# Design review: an antibody Fv against a saposin B-type domain

A phenylalanine on the face of a helix marks this site on the saposin B-type domain of mouse prosaposin. A lysine lies one turn away, and a neighboring helix mixes aliphatic side chains with glutamates. All structures and outcomes here come from a structural model, so they are plausible predictions that no experiment has checked.

Target sequence: NGGFCEVCKKLVLYLEHNLEKNSTKEEILAALEKGCSFLPDPYQKQCDDFVAEYEPLLLEILVEVMDPGFVCSKIGVCPSAY

Starting Fv: VH: EVQLVQSGAEVKKPGESLKISCKGSGYTFTDYFIGWVRQMPGKGLEWMGDINVDSSYAYYSEKFKVQVTISADKSISTAYLQWSSLKASDTAMYYCARTSEYSGSVLAYWGQGTLVTVSS VL: DIVMTQTPLSLSVTPGQPASISCRSSQSLLLKPRPEQLHWYLQKPGQSPQLLIYEVSNRYEGVPDRFSGSGSGTDFTLKISRVEAEDVGVYYCMQEYLLRTTFGQGTKVEIK

Residues are numbered sequentially along each chain, not by an antibody numbering scheme. In the starting design, heavy-chain F33, Y57 and Y59 gather around that phenylalanine, target F70, while heavy-chain D50 forms a salt bridge with target K74. The light chain covers the stretch from target E53 to E64. Each trial makes a mutation in the template, the best design so far, and is judged against it.

## The heavy-chain loops, from target V65 to the C-terminus

Trial 1 makes heavy-chain Y57L in CDR-H2, where the tyrosine lies against target V65, D67 and F70. Predicted affinity probably decreases, and the template is unchanged. Leucine reaches the same residues, but nearby heavy-chain Y59 loses its packing against target E64 and F70. A broad ring may support this corner better than a branched aliphatic group.

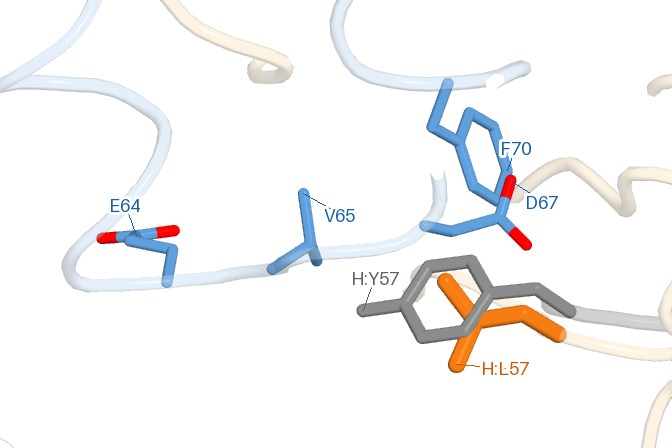
Heavy-chain Y57L, with the old side chain in gray, the new one in orange, and target E64, V65, D67 and F70 in blue. Each close-up shows one of several predicted models, with close polar atoms joined by dashes; the text follows the consensus of the predictions, so the two can differ.

In trial 2, heavy-chain S103V replaces a CDR-H3 serine that only grazes target P79. The variant is predicted to bind about as well and is not kept. Valine meets target G76, C78 and P79, while heavy-chain Y59 loses its hydrogen bond to target E64. The gain and loss may offset each other.

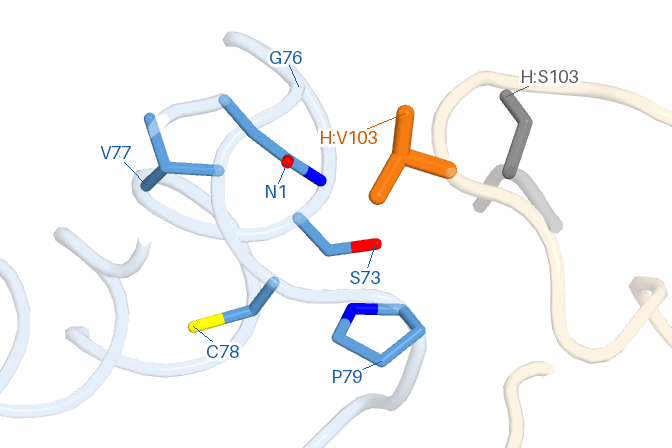
Heavy-chain S103V beside target G76, V77, C78 and P79.

Heavy-chain N52, in CDR-H2, hydrogen-bonds to target D67, and trial 3 tests N52L. This design is predicted to bind slightly worse. Leucine gives up the bond to rest on target G69 and F70, and its nonpolar contact apparently falls just short of repaying the loss.

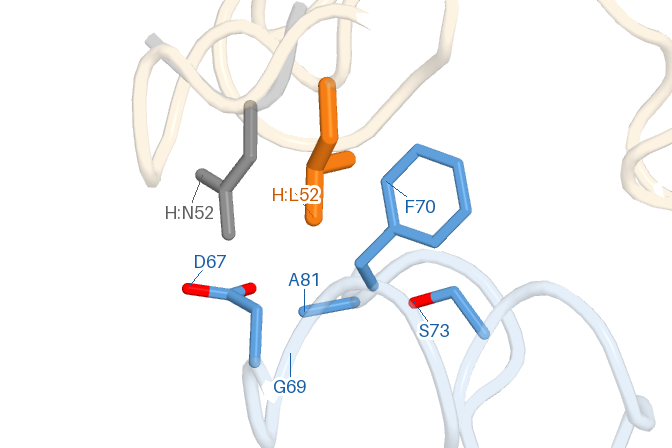
Heavy-chain N52L near target D67, G69, F70 and S73.

Trial 4, heavy-chain D31E, lengthens a CDR-H1 residue whose backbone hydrogen-bonds to that of target A81. Predicted affinity holds steady, so aspartate stays. Glutamate retains the bond, adds a backbone hydrogen bond with target S80 and touches target Y82. Contacts with this presumably mobile tail may be worth little.

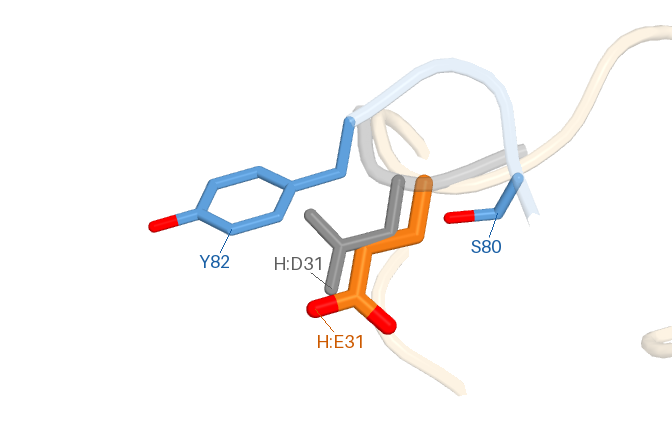
Heavy-chain D31E with target S80 and Y82.

Trial 5 introduces heavy-chain S55K at a CDR-H2 serine that also hydrogen-bonds to target D67. Predicted affinity decreases sharply. The lysine forms salt bridges with target E16 and D67, but heavy-chain Y59 and light-chain L99 lose packing against target E64, as does light-chain P33 against target E53. Accommodating the long side chain may shift the whole Fv, at a cost that exposed charge pairs cannot cover.

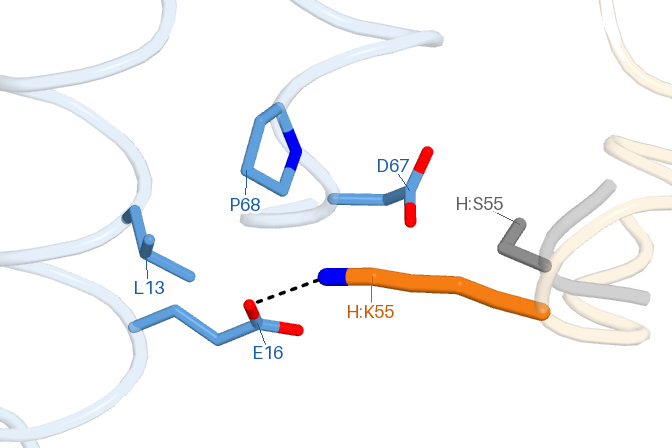
Heavy-chain S55K among target L13, E16, D67 and P68.

## CDR-L3 and the target's glutamates

Light-chain R100 forms a salt bridge with target E64, and trial 6 makes R100Y. There is no appreciable change in predicted affinity, and arginine remains. Tyrosine hydrogen-bonds to the same glutamate, which suggests that a neutral donor can stand in for the positive charge here.

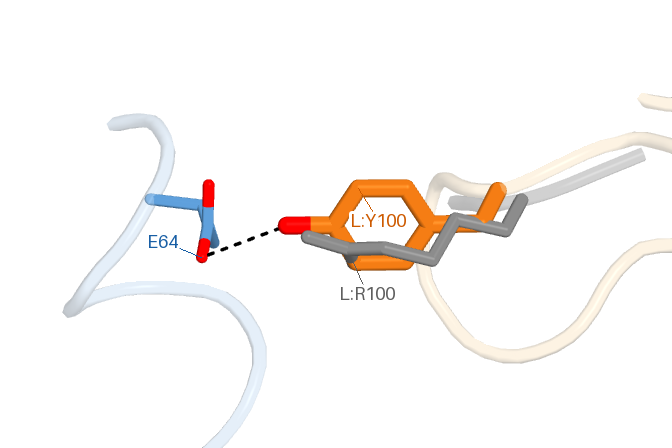
Light-chain R100Y facing target E64.

Trial 7 makes light-chain Y97R, at a tyrosine with no consistent target contact. The result is predicted to bind better and becomes the template. Arginine forms a salt bridge with target E60, while its light-chain neighbors E96 and L98 gain contacts with target K74 and I61, respectively. The likely benefit is that an idle position now pairs with an acidic residue, with no direct contact of its own to give up.

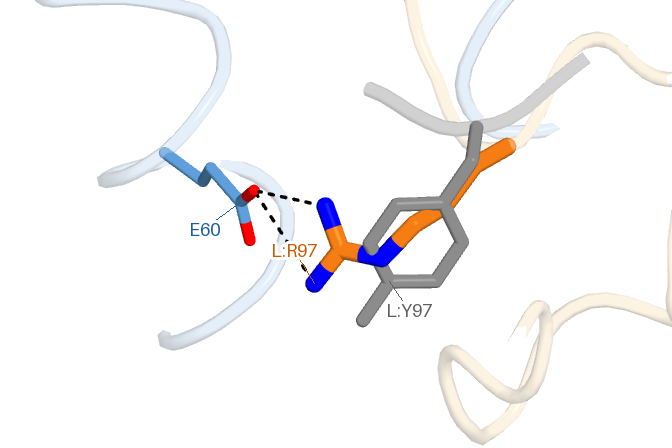
Light-chain Y97R facing target E60.

## CDR-H2 around target F70, and CDR-H3 at the rim

Trial 8 returns to the tyrosine over target V65, D67 and F70 with heavy-chain Y57W. Predicted binding is about the same, so tyrosine is retained. Of those partners tryptophan keeps only D67, but heavy-chain F33 gains contact with target G69 and heavy-chain N52 with target F70. The larger ring seems to redistribute the packing without improving it.

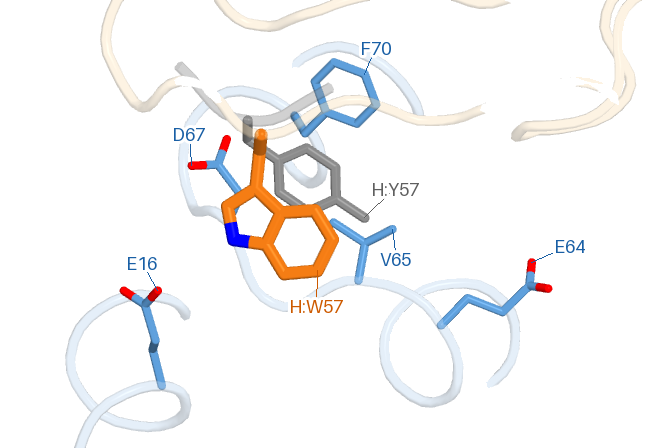
Heavy-chain Y57W with target E16, E64, V65, D67 and F70.

In trial 9, heavy-chain Y102D alters a CDR-H3 residue that has no lasting contact with the target in this template. Predicted affinity is essentially unchanged, and the mutation is dropped. Aspartate finds no partner either, so the position probably faces mostly solvent.

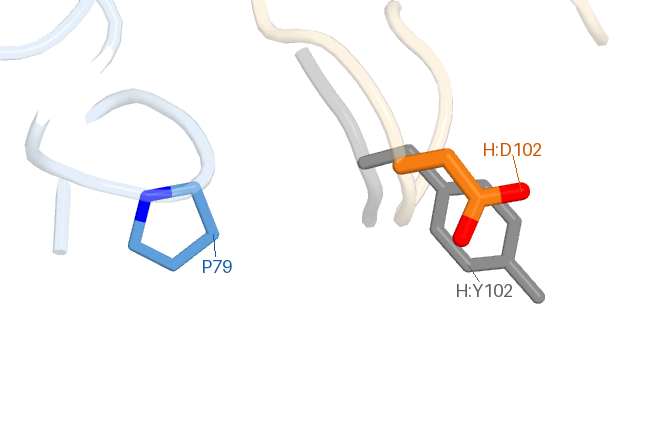
Heavy-chain Y102D and target P79.

Trial 10 tests heavy-chain Y57H, again replacing the ring that covers target V65, D67 and F70. This variant is predicted to bind far worse. Histidine touches the same residues, while heavy-chain Y59 loses packing against target E64 and V65. Taken with leucine and tryptophan, this suggests a need for a large aromatic side chain, which the smaller, more polar histidine does not meet. The contacts alone do not explain the size of the drop.

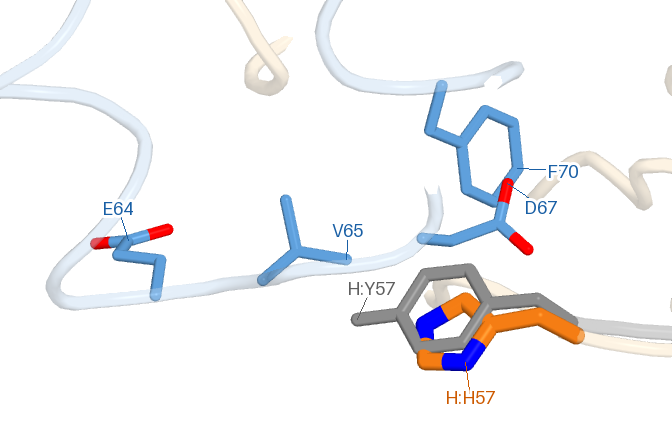
Heavy-chain Y57H against target E64, V65, D67 and F70.

Heavy-chain E101, in CDR-H3, just brushes target P79, and trial 11 makes E101Y. Predicted affinity stays level, leaving the template as it is. Tyrosine lies against the proline, often a favorable pairing, but as in trial 2, extra contact with this loop appears to count for little.

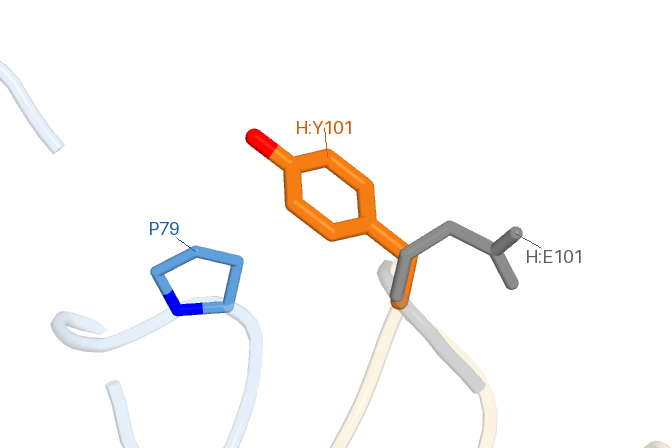
Heavy-chain E101Y next to target P79.

Trial 12, heavy-chain N52Y, replaces the asparagine that hydrogen-bonds to target D67. Predicted affinity increases slightly, and the mutation joins light-chain Y97R in the template. Like leucine in trial 3, tyrosine trades the bond for contact with target G69 and F70. Its flat ring may cover the open surface over the glycine more fully, just enough to make the trade worthwhile.

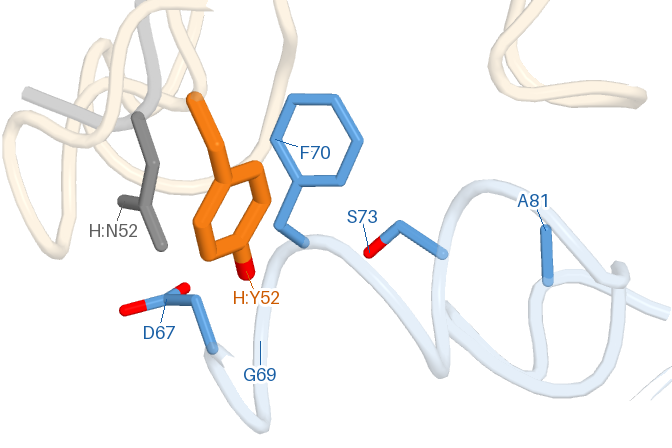
Heavy-chain N52Y near target D67, G69, F70 and S73.

## Target K74 and the surface under CDR-L1

Trial 13 makes light-chain R34L in CDR-L1. The arginine leans on target L57 and I75 and hydrogen-bonds to the backbone of target K74. The variant is predicted to bind neither better nor worse and is not adopted. Leucine keeps the nonpolar contacts without the bond, implying that arginine may contribute mainly through its aliphatic stem.

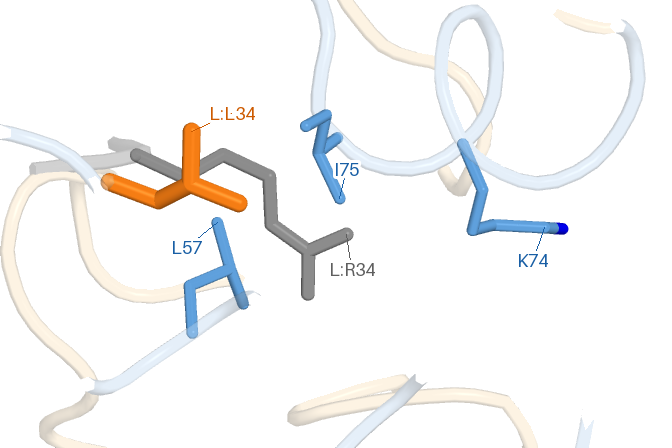
Light-chain R34L with target L57, K74 and I75.

In trial 14, heavy-chain G104A adds a methyl group to a CDR-H3 glycine whose backbone hydrogen-bonds to target K74. This design is predicted to bind slightly better and is carried forward as the template. Alanine preserves the bond and fits against target S73 and K74, with no contact changes elsewhere. It probably fills a small gap and may also stiffen the loop.

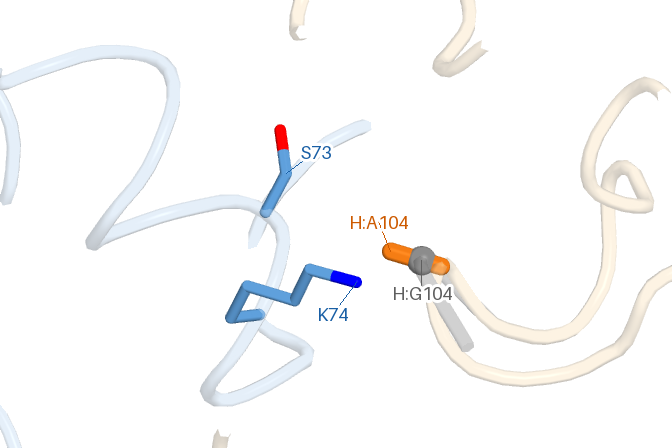
Heavy-chain G104A beside target S73 and K74.

Light-chain L31, in CDR-L1, touches target L57 and E60, and trial 15 tests L31Y. Predicted affinity hardly moves, so leucine stays. Tyrosine keeps those contacts, reaches target P56, and hydrogen-bonds to the P56 backbone and to target E60. The new bonds may do little more than replace bonds to water.

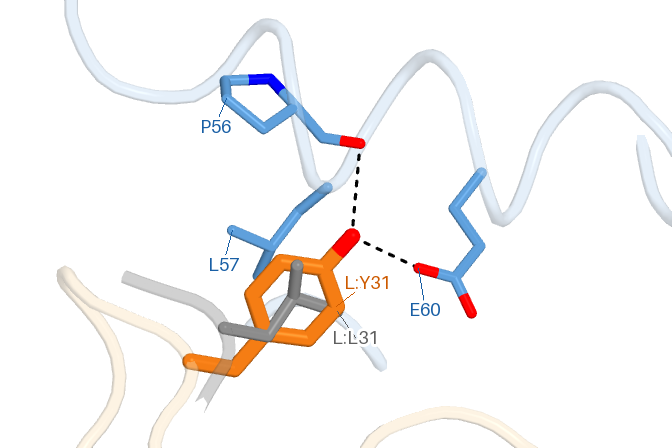
Light-chain L31Y over target P56, L57 and E60.

Trial 16, light-chain P33G, replaces a proline in the same loop that sits against target E53 and Y54. A large decrease in predicted affinity follows. Glycine scarcely reaches target Y54, and light-chain L31 loses its hold on target L57 and E60. Proline likely supplies both a contact surface and the rigidity that positions its neighbors.

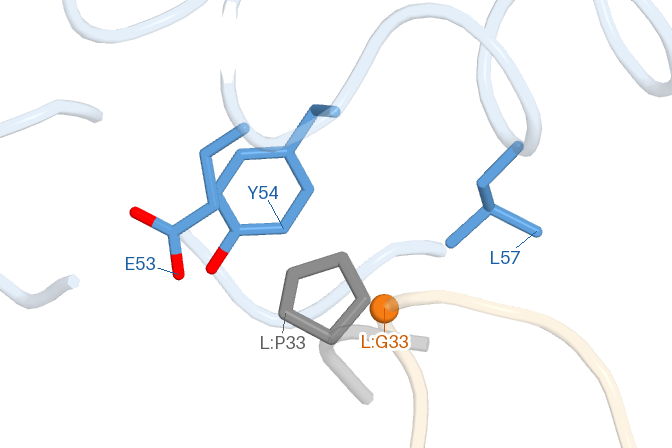
Light-chain P33G with target E53, Y54 and L57.

Trial 17 makes heavy-chain A104D, where alanine contacts target S73 and K74 and bonds to the lysine through its backbone. The design is predicted to bind worse. Aspartate keeps that bond and the serine contact, but it no longer lies against target K74 and forms no salt bridge with it. Light-chain R34 also loses contact with target I75. A space that accepts glycine or alanine is probably too confined for a carboxylate that must shed its water.

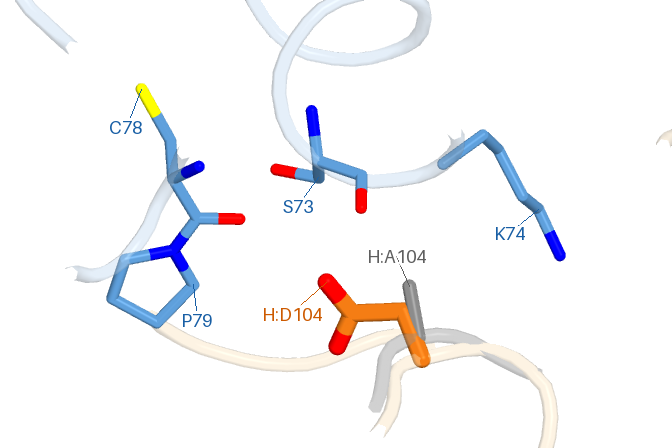
Heavy-chain A104D among target S73, K74, C78 and P79.

In trial 18, heavy-chain F33S replaces the CDR-H1 ring that spans target F70, S73 and K74. Predicted affinity decreases. Serine makes no stable contact with the target, and although heavy-chain Y52 now reaches target S73, heavy-chain A104 loses it. Removing the ring likely leaves the center of the site poorly covered.

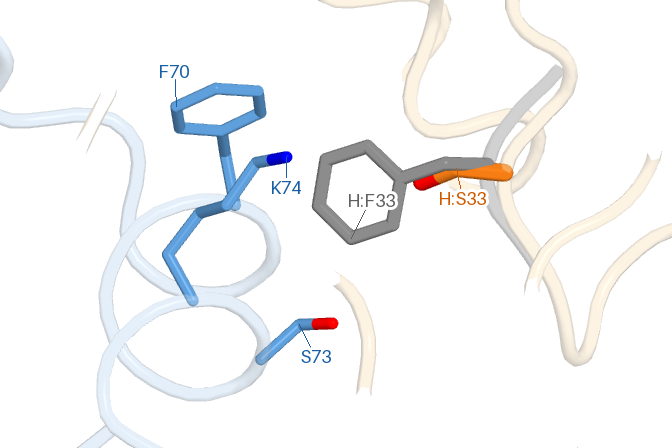
Heavy-chain F33S opposite target F70, S73 and K74.

## The interface as a whole

The best design is the template from trial 14, which carries heavy-chain N52Y/G104A and light-chain Y97R. It is predicted to bind far better than the starting Fv, and its interface is modelled with confidence.

Final Fv: VH: EVQLVQSGAEVKKPGESLKISCKGSGYTFTDYFIGWVRQMPGKGLEWMGDIYVDSSYAYYSEKFKVQVTISADKSISTAYLQWSSLKASDTAMYYCARTSEYSASVLAYWGQGTLVTVSS VL: DIVMTQTPLSLSVTPGQPASISCRSSQSLLLKPRPEQLHWYLQKPGQSPQLLIYEVSNRYEGVPDRFSGSGSGTDFTLKISRVEAEDVGVYYCMQERLLRTTFGQGTKVEIK

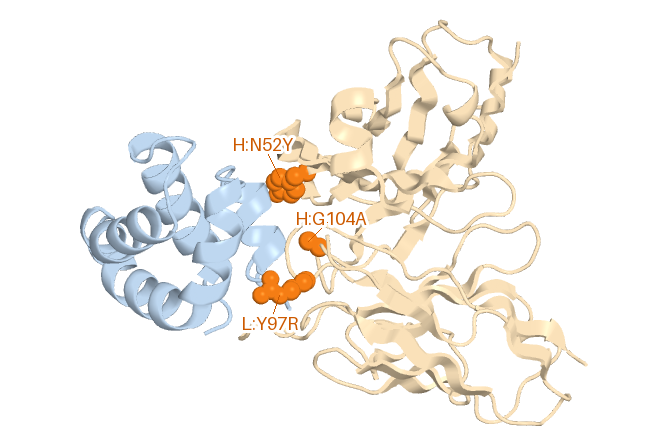
The final complex, with the target in pale blue, the Fv in pale orange, and heavy-chain N52Y/G104A and light-chain Y97R as orange spheres.

The predictions favor large aromatic side chains around target F70: phenylalanine at heavy-chain 33, tyrosine or tryptophan at heavy-chain 57 and, by a small margin, tyrosine at heavy-chain 52. Small residues suit the positions alongside, with serine at heavy-chain 55 bonding to target D67 and alanine at heavy-chain 104 fitting against target S73 and K74. Heavy-chain Y59 and light-chain L98 and L99 extend the nonpolar contact, and heavy-chain D50 and light-chain E96 pair with target K74, although no trial tests these residues.

Along the acidic helix, the predictions favor arginine at light-chain 97 for target E60, and they accept either arginine or tyrosine at light-chain 100 for target E64. Light-chain 33 is best left as proline, while arginine and leucine serve equally at light-chain 34 against target L57 and I75.

Extra contacts with the target's C-terminal loop bring no clear predicted gain. The changes to avoid are smaller side chains at heavy-chain 33 or 57, lysine at heavy-chain 55, aspartate at heavy-chain 104 and glycine at light-chain 33. A nearby opposite charge on the target is not enough to justify a charged residue, which seems to help predicted binding only where it fits with little disturbance to the surrounding packing.